The target is a phosphopantetheine binding protein from Paenibacillaceae, possibly a single domain of it.

Target sequence: MNLLQQIRELVRQARLFPQEVEVDDDDAPLLLDSMSTILLITSFEDKFGVNIDYRTVDLNSFRSIRTIEQLIASHVQEGVR

Starting nanobody, numbered sequentially along the chain: QVQLQESGGGLVQAGGSLRLSCAASGRTSSILLMGWFRQAPGKEREFVAAVVVRSGKTYNADSVKGRFTISRDNAKNTVSLQMNSLKPEDTAVYYCAALQRNPETGIATKYWGQGTQVTVSS

The predicted pose of the binder on its target:
Amino acid sequence: MNLLQQIRELVRQARLFPQEVEVDDDDAPLLLDSMSTILLITSFEDKFGVNIDYRTVDLNSFRSIRTIEQLIASHVQEGVR
Amino acid sequence: QVQLQESGGGLVQAGGSLRLSCAASGRTSSILLMGWFRQAPGKEREFVAAVVVRSGKTYNADSVKGRFTISRDNAKNTVSLQMNSLKPEDTAVYYCAALQRNPETGIATKYWGQGTQVTVSS
């Protein structure tokens, strides 16, 4: 499963969307609030073994599945080992 | 569900300090994170600080970095916000918040306290 697919699954598994959720458009806005964003950061750190500094992550990084993938990809490249 | 009660608000002069506390009661299991938000008159409620229950990792808004410290007492289900070097811009109603997973649906839901007023005079 590629990185984008793993991120899509983690966002779905976080159960932040009480309605039936279809995260099929990776560019669609997620409209996350601060607490939901922090919960997702925790999930991504656990899954990918990275450390995401909240201060270096702006709102644009969590706008969509695609922007989250870009953020995680940069941290995996930097946080090897 | 969880119930949240804030305390510790009040009036303080600029440069002073206050410590807010939030006690969680009722159903306290499955709380994923606890935190503080604030709302000044005419403004949107804004994030201040949070702590992840499982890891203890804390997060602060840039506007309060270095001045506010969130901490959690696991034994008492209490989260506190130590507020130092207070400025008039910190004047707001401060709300405790918790994100708690409903064991029946699996959905994470936000719960809010009633708020406590903090007023910083110049």

None of these binders has been made or tested, and every structure and binding effect described here is a prediction.

The first variant, G106P/K110I, is predicted to bind much worse than the starting design. In the starting binder, CDR3 residue K110 forms a salt bridge with target D33 and rests against target M35, while G106 only grazes target R15. Isoleucine cannot pair with the aspartate, and proline restricts the loop's backbone. Either could matter, but the variant has no reliable pose in which to check.

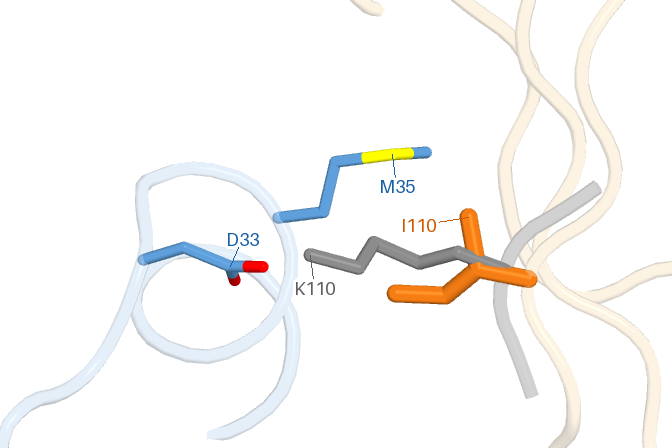
K110I overlaid on the earlier pose near target D33 and M35, with the old side chain gray, the new one orange and target residues blue. These views use one predicted model apiece and draw its polar contacts as dashes; some don't hold up in repeat predictions, and the text doesn't count them.

With L33M/K57S, the modelled interface deteriorates. Binder L33, in CDR1, lies against M35 and I38 of a target helix, and binder K57, in CDR2, forms a salt bridge with target E45. The variant's placement is uncertain. Methionine is still hydrophobic, whereas serine is short and uncharged, so the salt bridge is a plausible loss.

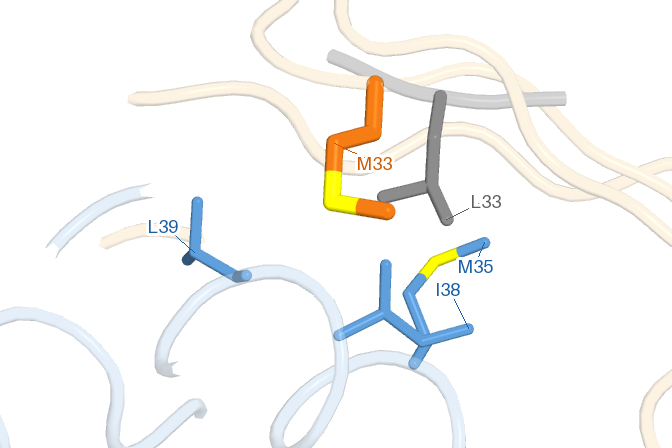
L33M beside target M35, I38 and L39.

Y59D/I107V is predicted to bind far worse. The ring of binder Y59, in CDR2, covers target I38 and Y54, and binder I107, in CDR3, meets target P18. Aspartate would put a charge on a hydrophobic patch, and valine has less reach than isoleucine. Both may contribute, though no dependable pose emerges.

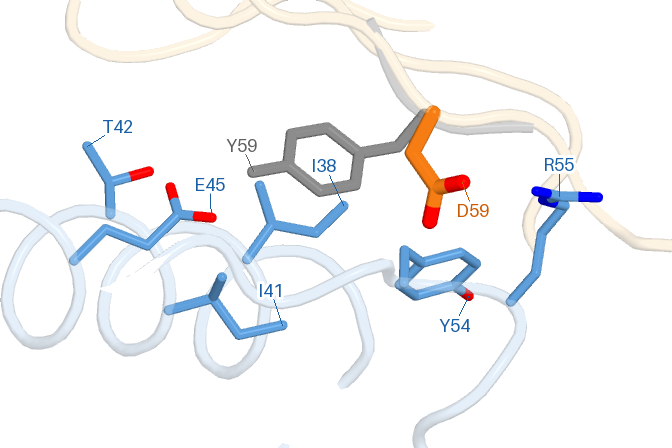
Y59D overlaid on the earlier pose, near target I38, E45 and Y54.

L32M/G106K/I107P is also expected to bind worse, and its position on the target is unresolved. It changes the CDR1 leucine that touches target L39, brings a positive charge near target R15, and puts proline where the binder meets target P18. Charge repulsion or a distorted CDR3 could be responsible.

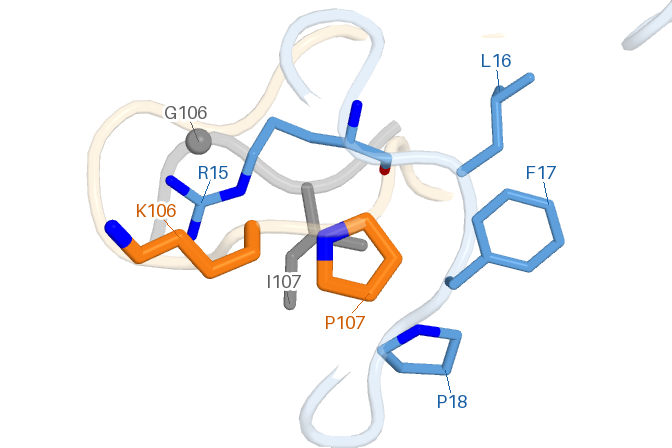
I107P and G106K overlaid on the earlier pose, along target R15 to P18.

The modelled interface improves with L33I/I107F/K110N. Binder I33 keeps the contacts with target M35 and I38 and adds L39. Binder F107 spreads across target R15, F17 and P18, where isoleucine reached only P18. Binder N110 hydrogen-bonds to target D33, replacing the lysine's salt bridge and giving up its contact with M35. Elsewhere in the binder, L99 picks up target M35 as A97 loses its packing there, and T105 loses a backbone hydrogen bond to target R15.

Broader nonpolar contact on both the helix and the loop is a reasonable explanation, although no single edit can be credited. All three are carried forward in what is now the best design so far.

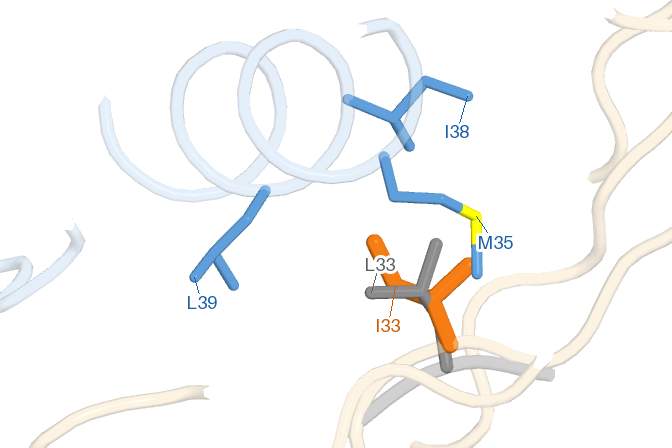
L33I beside target M35, I38 and L39.

Made on that new background, L99I/R101Q/F107S is predicted to bind worse. In CDR3, binder I99 touches target M35 and L39 just as leucine did. Binder Q101, however, loses the arginine's hydrogen bond to the backbone of target A14 and only brushes Q13. Binder S107 skims target R15 and leaves F17 and P18. The weakened hold on this stretch of the target is the likelier cause.

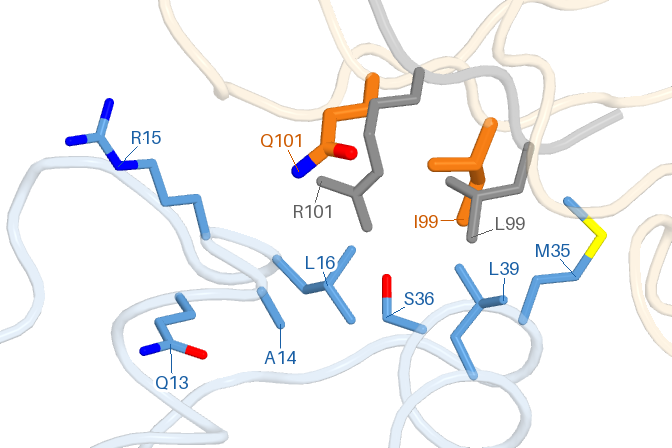
L99I and R101Q with target Q13, A14, M35 and L39.

For L32F/K57Q/Y59F, the modelled interface deteriorates sharply, and no trustworthy pose remains. In the best design so far, binder K57 pairs with target E45 and hydrogen-bonds to N51, and glutamine cannot supply its charge. The other edits enlarge the side chain against target L39 and remove the hydroxyl from the ring over target I38 and Y54. Their effects cannot be separated here.

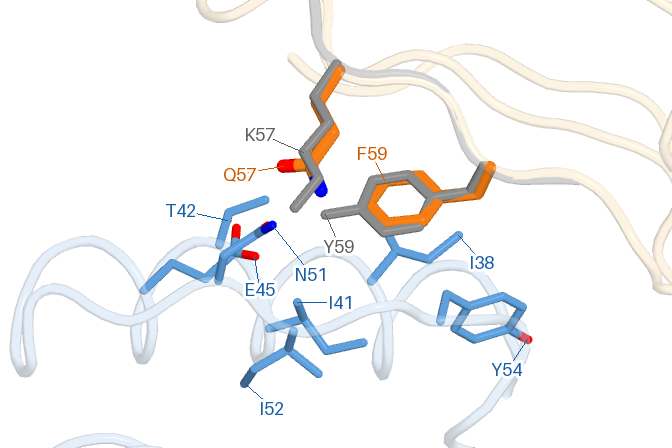
Y59F and K57Q overlaid on the earlier pose, near target I38, E45, N51 and Y54.

A98G/G106P/F107Y is predicted to bind much worse. Binder A98 and G106 have only marginal contact with target M35 and R15, respectively, but glycine and proline change which shapes CDR3 can adopt. Tyrosine adds a polar group to the ring lying on target R15, F17 and P18. With no clear pose, an altered loop shape is only one possible explanation.

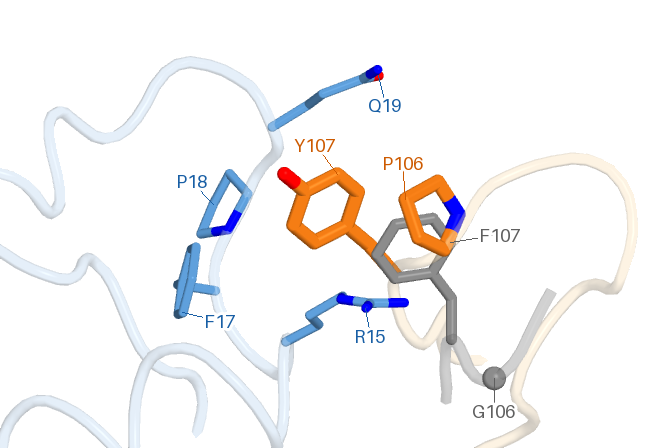
F107Y and G106P beside target R15, F17, P18 and Q19.

R101S/G106T brings a large deterioration in the modelled interface and leaves the binder without a settled position. Serine is probably too short to replace the hydrogen bond from binder R101 to the backbone of target A14. Threonine adds a branched, polar side chain near target R15, which may be an additional cost.

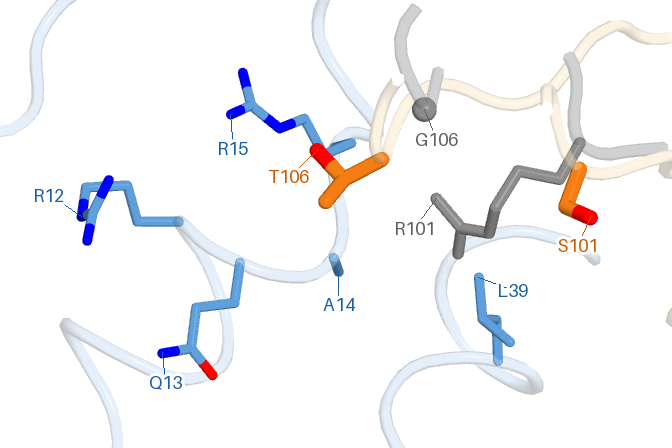
G106T and R101S overlaid on the earlier pose, near target A14 and R15.

V52I/T105A is expected to bind far worse. Binder V52, in CDR2, sits against target T42, and binder T105 makes only slight contact with target R15. Both edits are chemically modest, and the variant cannot be placed reliably, so the contacts do not explain so large a change.

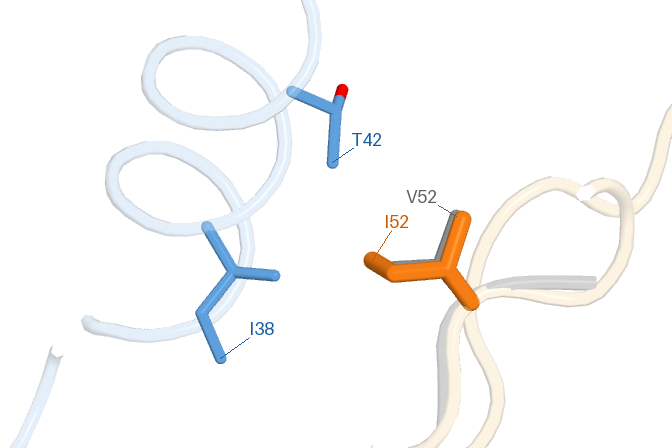
V52I overlaid on the earlier pose, beside target I38 and T42.

The modelled interface deteriorates greatly with L99R/F107V. Binder L99 lies on target M35 and L39, a nonpolar surface that offers little to a charged arginine. Valine is unlikely to span target R15, F17 and P18 as binder F107 does. Both hydrophobic patches probably suffer, though the new pose is uncertain.

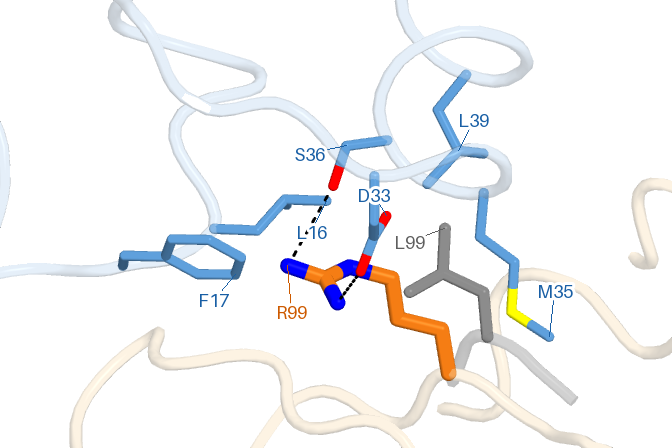
L99R among target D33, M35, S36 and L39.

K57R/Y59N/L99H is predicted to bind much worse and yields no credible pose. Arginine preserves the charge facing target E45, although with a different shape. The other edits put polar side chains on hydrophobic surfaces, asparagine by target I38 and Y54 and histidine by target M35 and L39, which makes them the more natural suspects.

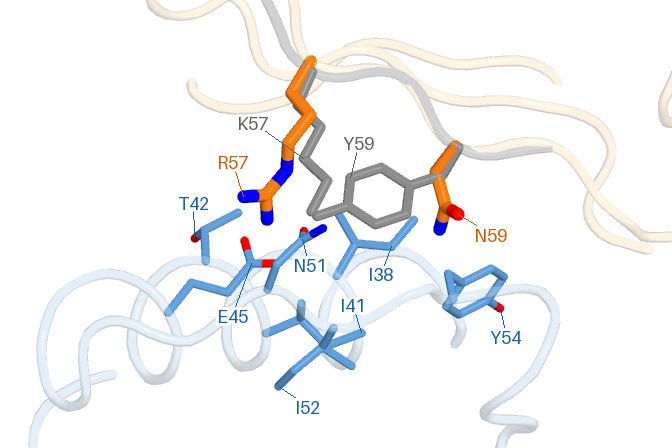
Y59N and K57R overlaid on the earlier pose, near target I38, E45, N51 and Y54.

With I33D/G35N/V52I, the modelled interface deteriorates severely. Aspartate replaces the binder isoleucine nestled against target M35, I38 and L39, where burying a charge should be costly. Asparagine adds bulk at binder position 35, close to target M35, and isoleucine enlarges the side chain at target T42. No pose is firm enough to show which matters most.

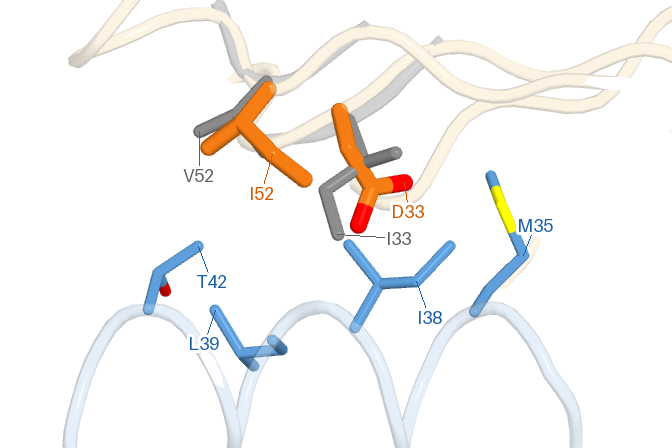
I33D and V52I overlaid on the earlier pose, near target M35, I38, L39 and T42.

A50F/V52L/N110P is predicted to bind far worse, again without a reliable placement. Binder A50, in CDR2, lies just at the edge of contact with target M35 and I38, and a ring there may crowd the helix, as may a leucine against target T42. Proline cannot donate the hydrogen bond that binder N110 makes to target D33.

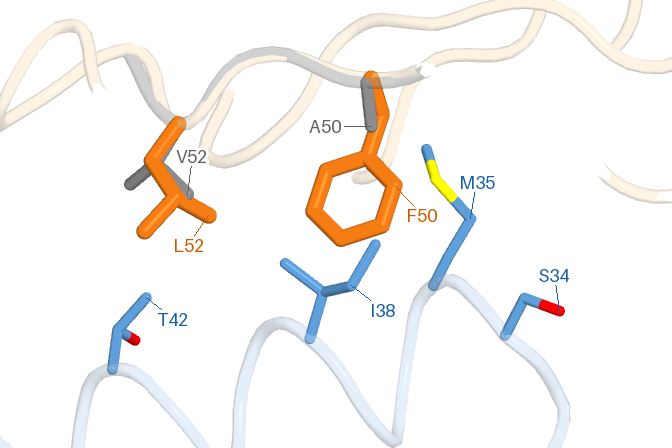
A50F and V52L overlaid on the earlier pose, beside target M35, I38 and T42.

The CDR2 variant A50L/R54L/Y59S makes the modelled interface deteriorate markedly. Binder L50 now presses on target I38, but binder S59 loses I38 and keeps only target Y54. Binder position 54, where arginine brushed target D46, has no consistent contact as leucine. Binder F107 gains target Q19, while binder I33 loses target I38 and binder L99 loses target L39. The new leucine contact seems not to compensate for the packing lost along the helix.

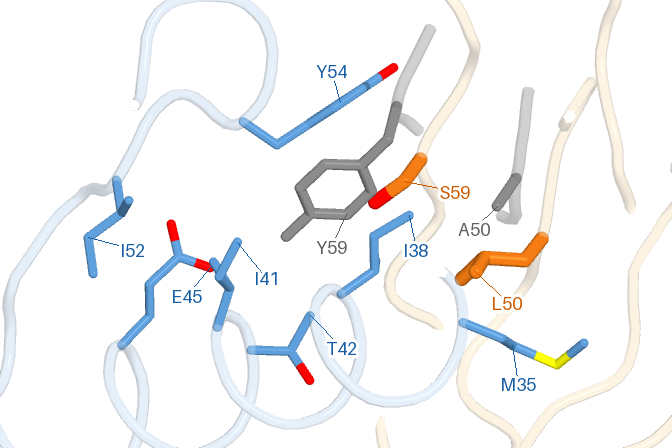
Y59S and A50L with target M35, I38, T42 and Y54.

I33F/L99G is expected to bind much worse, and its pose is undetermined. Binder I33 and L99 both cover target M35 and L39, with I33 also reaching I38. Glycine removes one of these side chains entirely, and a rigid ring may fit poorly in place of the other.

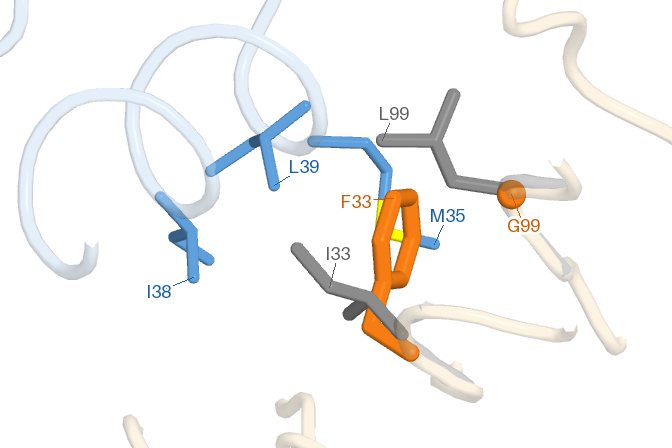
I33F and L99G overlaid on the earlier pose, beside target M35, I38 and L39.

I33V/F107I/A108Y also causes a large deterioration in the modelled interface, with no convincing pose. It shortens the side chain on target M35, I38 and L39, and returns binder position 107 to the isoleucine that earlier reached only target P18. Binder A108 makes a backbone-to-backbone hydrogen bond with target R15, a close approach that a bulky tyrosine might disturb.

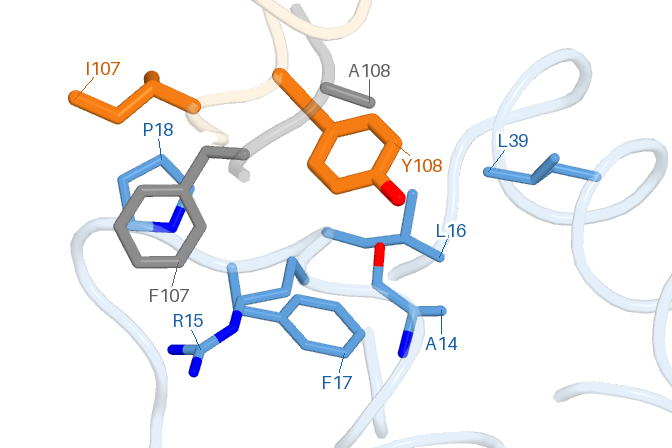
A108Y and F107I overlaid on the earlier pose, along target A14 to P18.

I33L/A97F/T105W is predicted to bind far worse. Leucine at binder position 33 already fitted against the helix in the starting design, so the new aromatic residues are the likelier problem. They replace binder A97 and T105, which only skirt target M35 and R15, respectively. Light contact need not mean spare room, though the uncertain pose cannot confirm crowding.

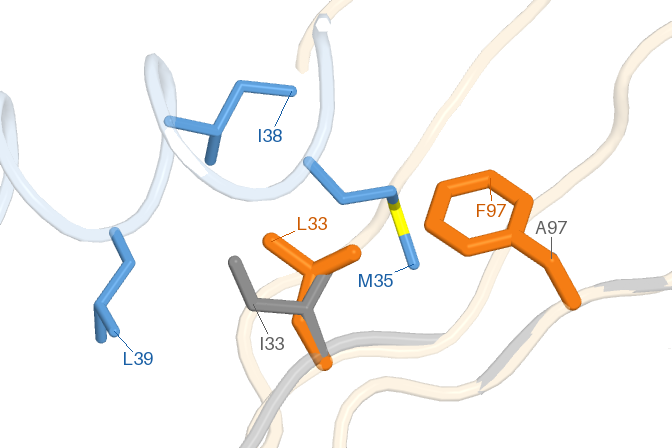
I33L and A97F overlaid on the earlier pose, near target M35, I38 and L39.

With Y59F/G106L, the modelled interface improves. Binder F59 keeps target I38 and Y54 and adds T42. Binder L106 rests on target R15, which glycine hardly reached, plausibly against the nonpolar part of the arginine side chain. Binder T105 and F107 both gain target Q19, binder V52 shifts from target T42 to L39, and binder L99 loses target L39.

The gain may come from fuller packing at either site. Y59F also appeared in L32F/K57Q/Y59F, which suggests that the accompanying edits drove that predicted loss, but neither variant isolates it. Both edits are kept.

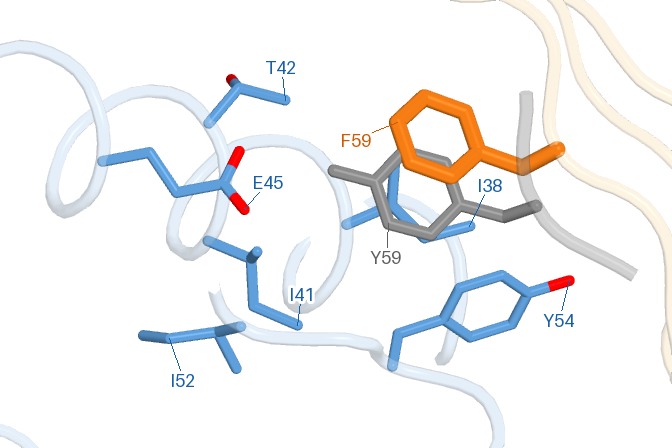
Y59F beside target I38, T42, E45 and Y54.

The best design overall carries L33I/Y59F/G106L/I107F/K110N. It is predicted to bind far better than the starting design, with moderate confidence in the modelled interface.

Final sequence: QVQLQESGGGLVQAGGSLRLSCAASGRTSSILIMGWFRQAPGKEREFVAAVVVRSGKTFNADSVKGRFTISRDNAKNTVSLQMNSLKPEDTAVYYCAALQRNPETLFATNYWGQGTQVTVSS

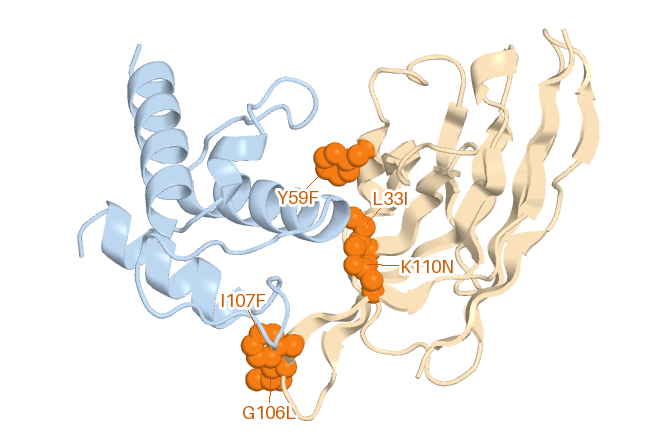
The whole final complex, with the target pale blue, the binder pale orange and the side chains that differ from the start as orange spheres.

The predictions favor a binder that covers two surfaces of this target. The first is the helical face of M35, I38, L39 and T42, together with nearby Y54. It suits medium-sized aliphatic side chains at binder positions 32, 33, 52 and 99, and aromatic rings at position 59 and framework positions 37 and 47. The second is the target loop from R15 to Q19. It suits leucine at binder position 106 and phenylalanine at 107, with a small residue at 108 keeping the backbone hydrogen bond to R15.

Around these surfaces, the favored design keeps binder K57 for target E45, binder R101 for the backbone of target A14, and a hydrogen-bond donor at binder position 110 for target D33, where a charge appears unnecessary.

The predictions disfavor charged or polar side chains at binder positions 33, 59 and 99, smaller ones at 107, added bulk at 35, 50, 52, 97 and 108, and proline at 106, 107 or 110. Every variant combines several edits, so these preferences are inferences from patterns and remain tentative for any single position.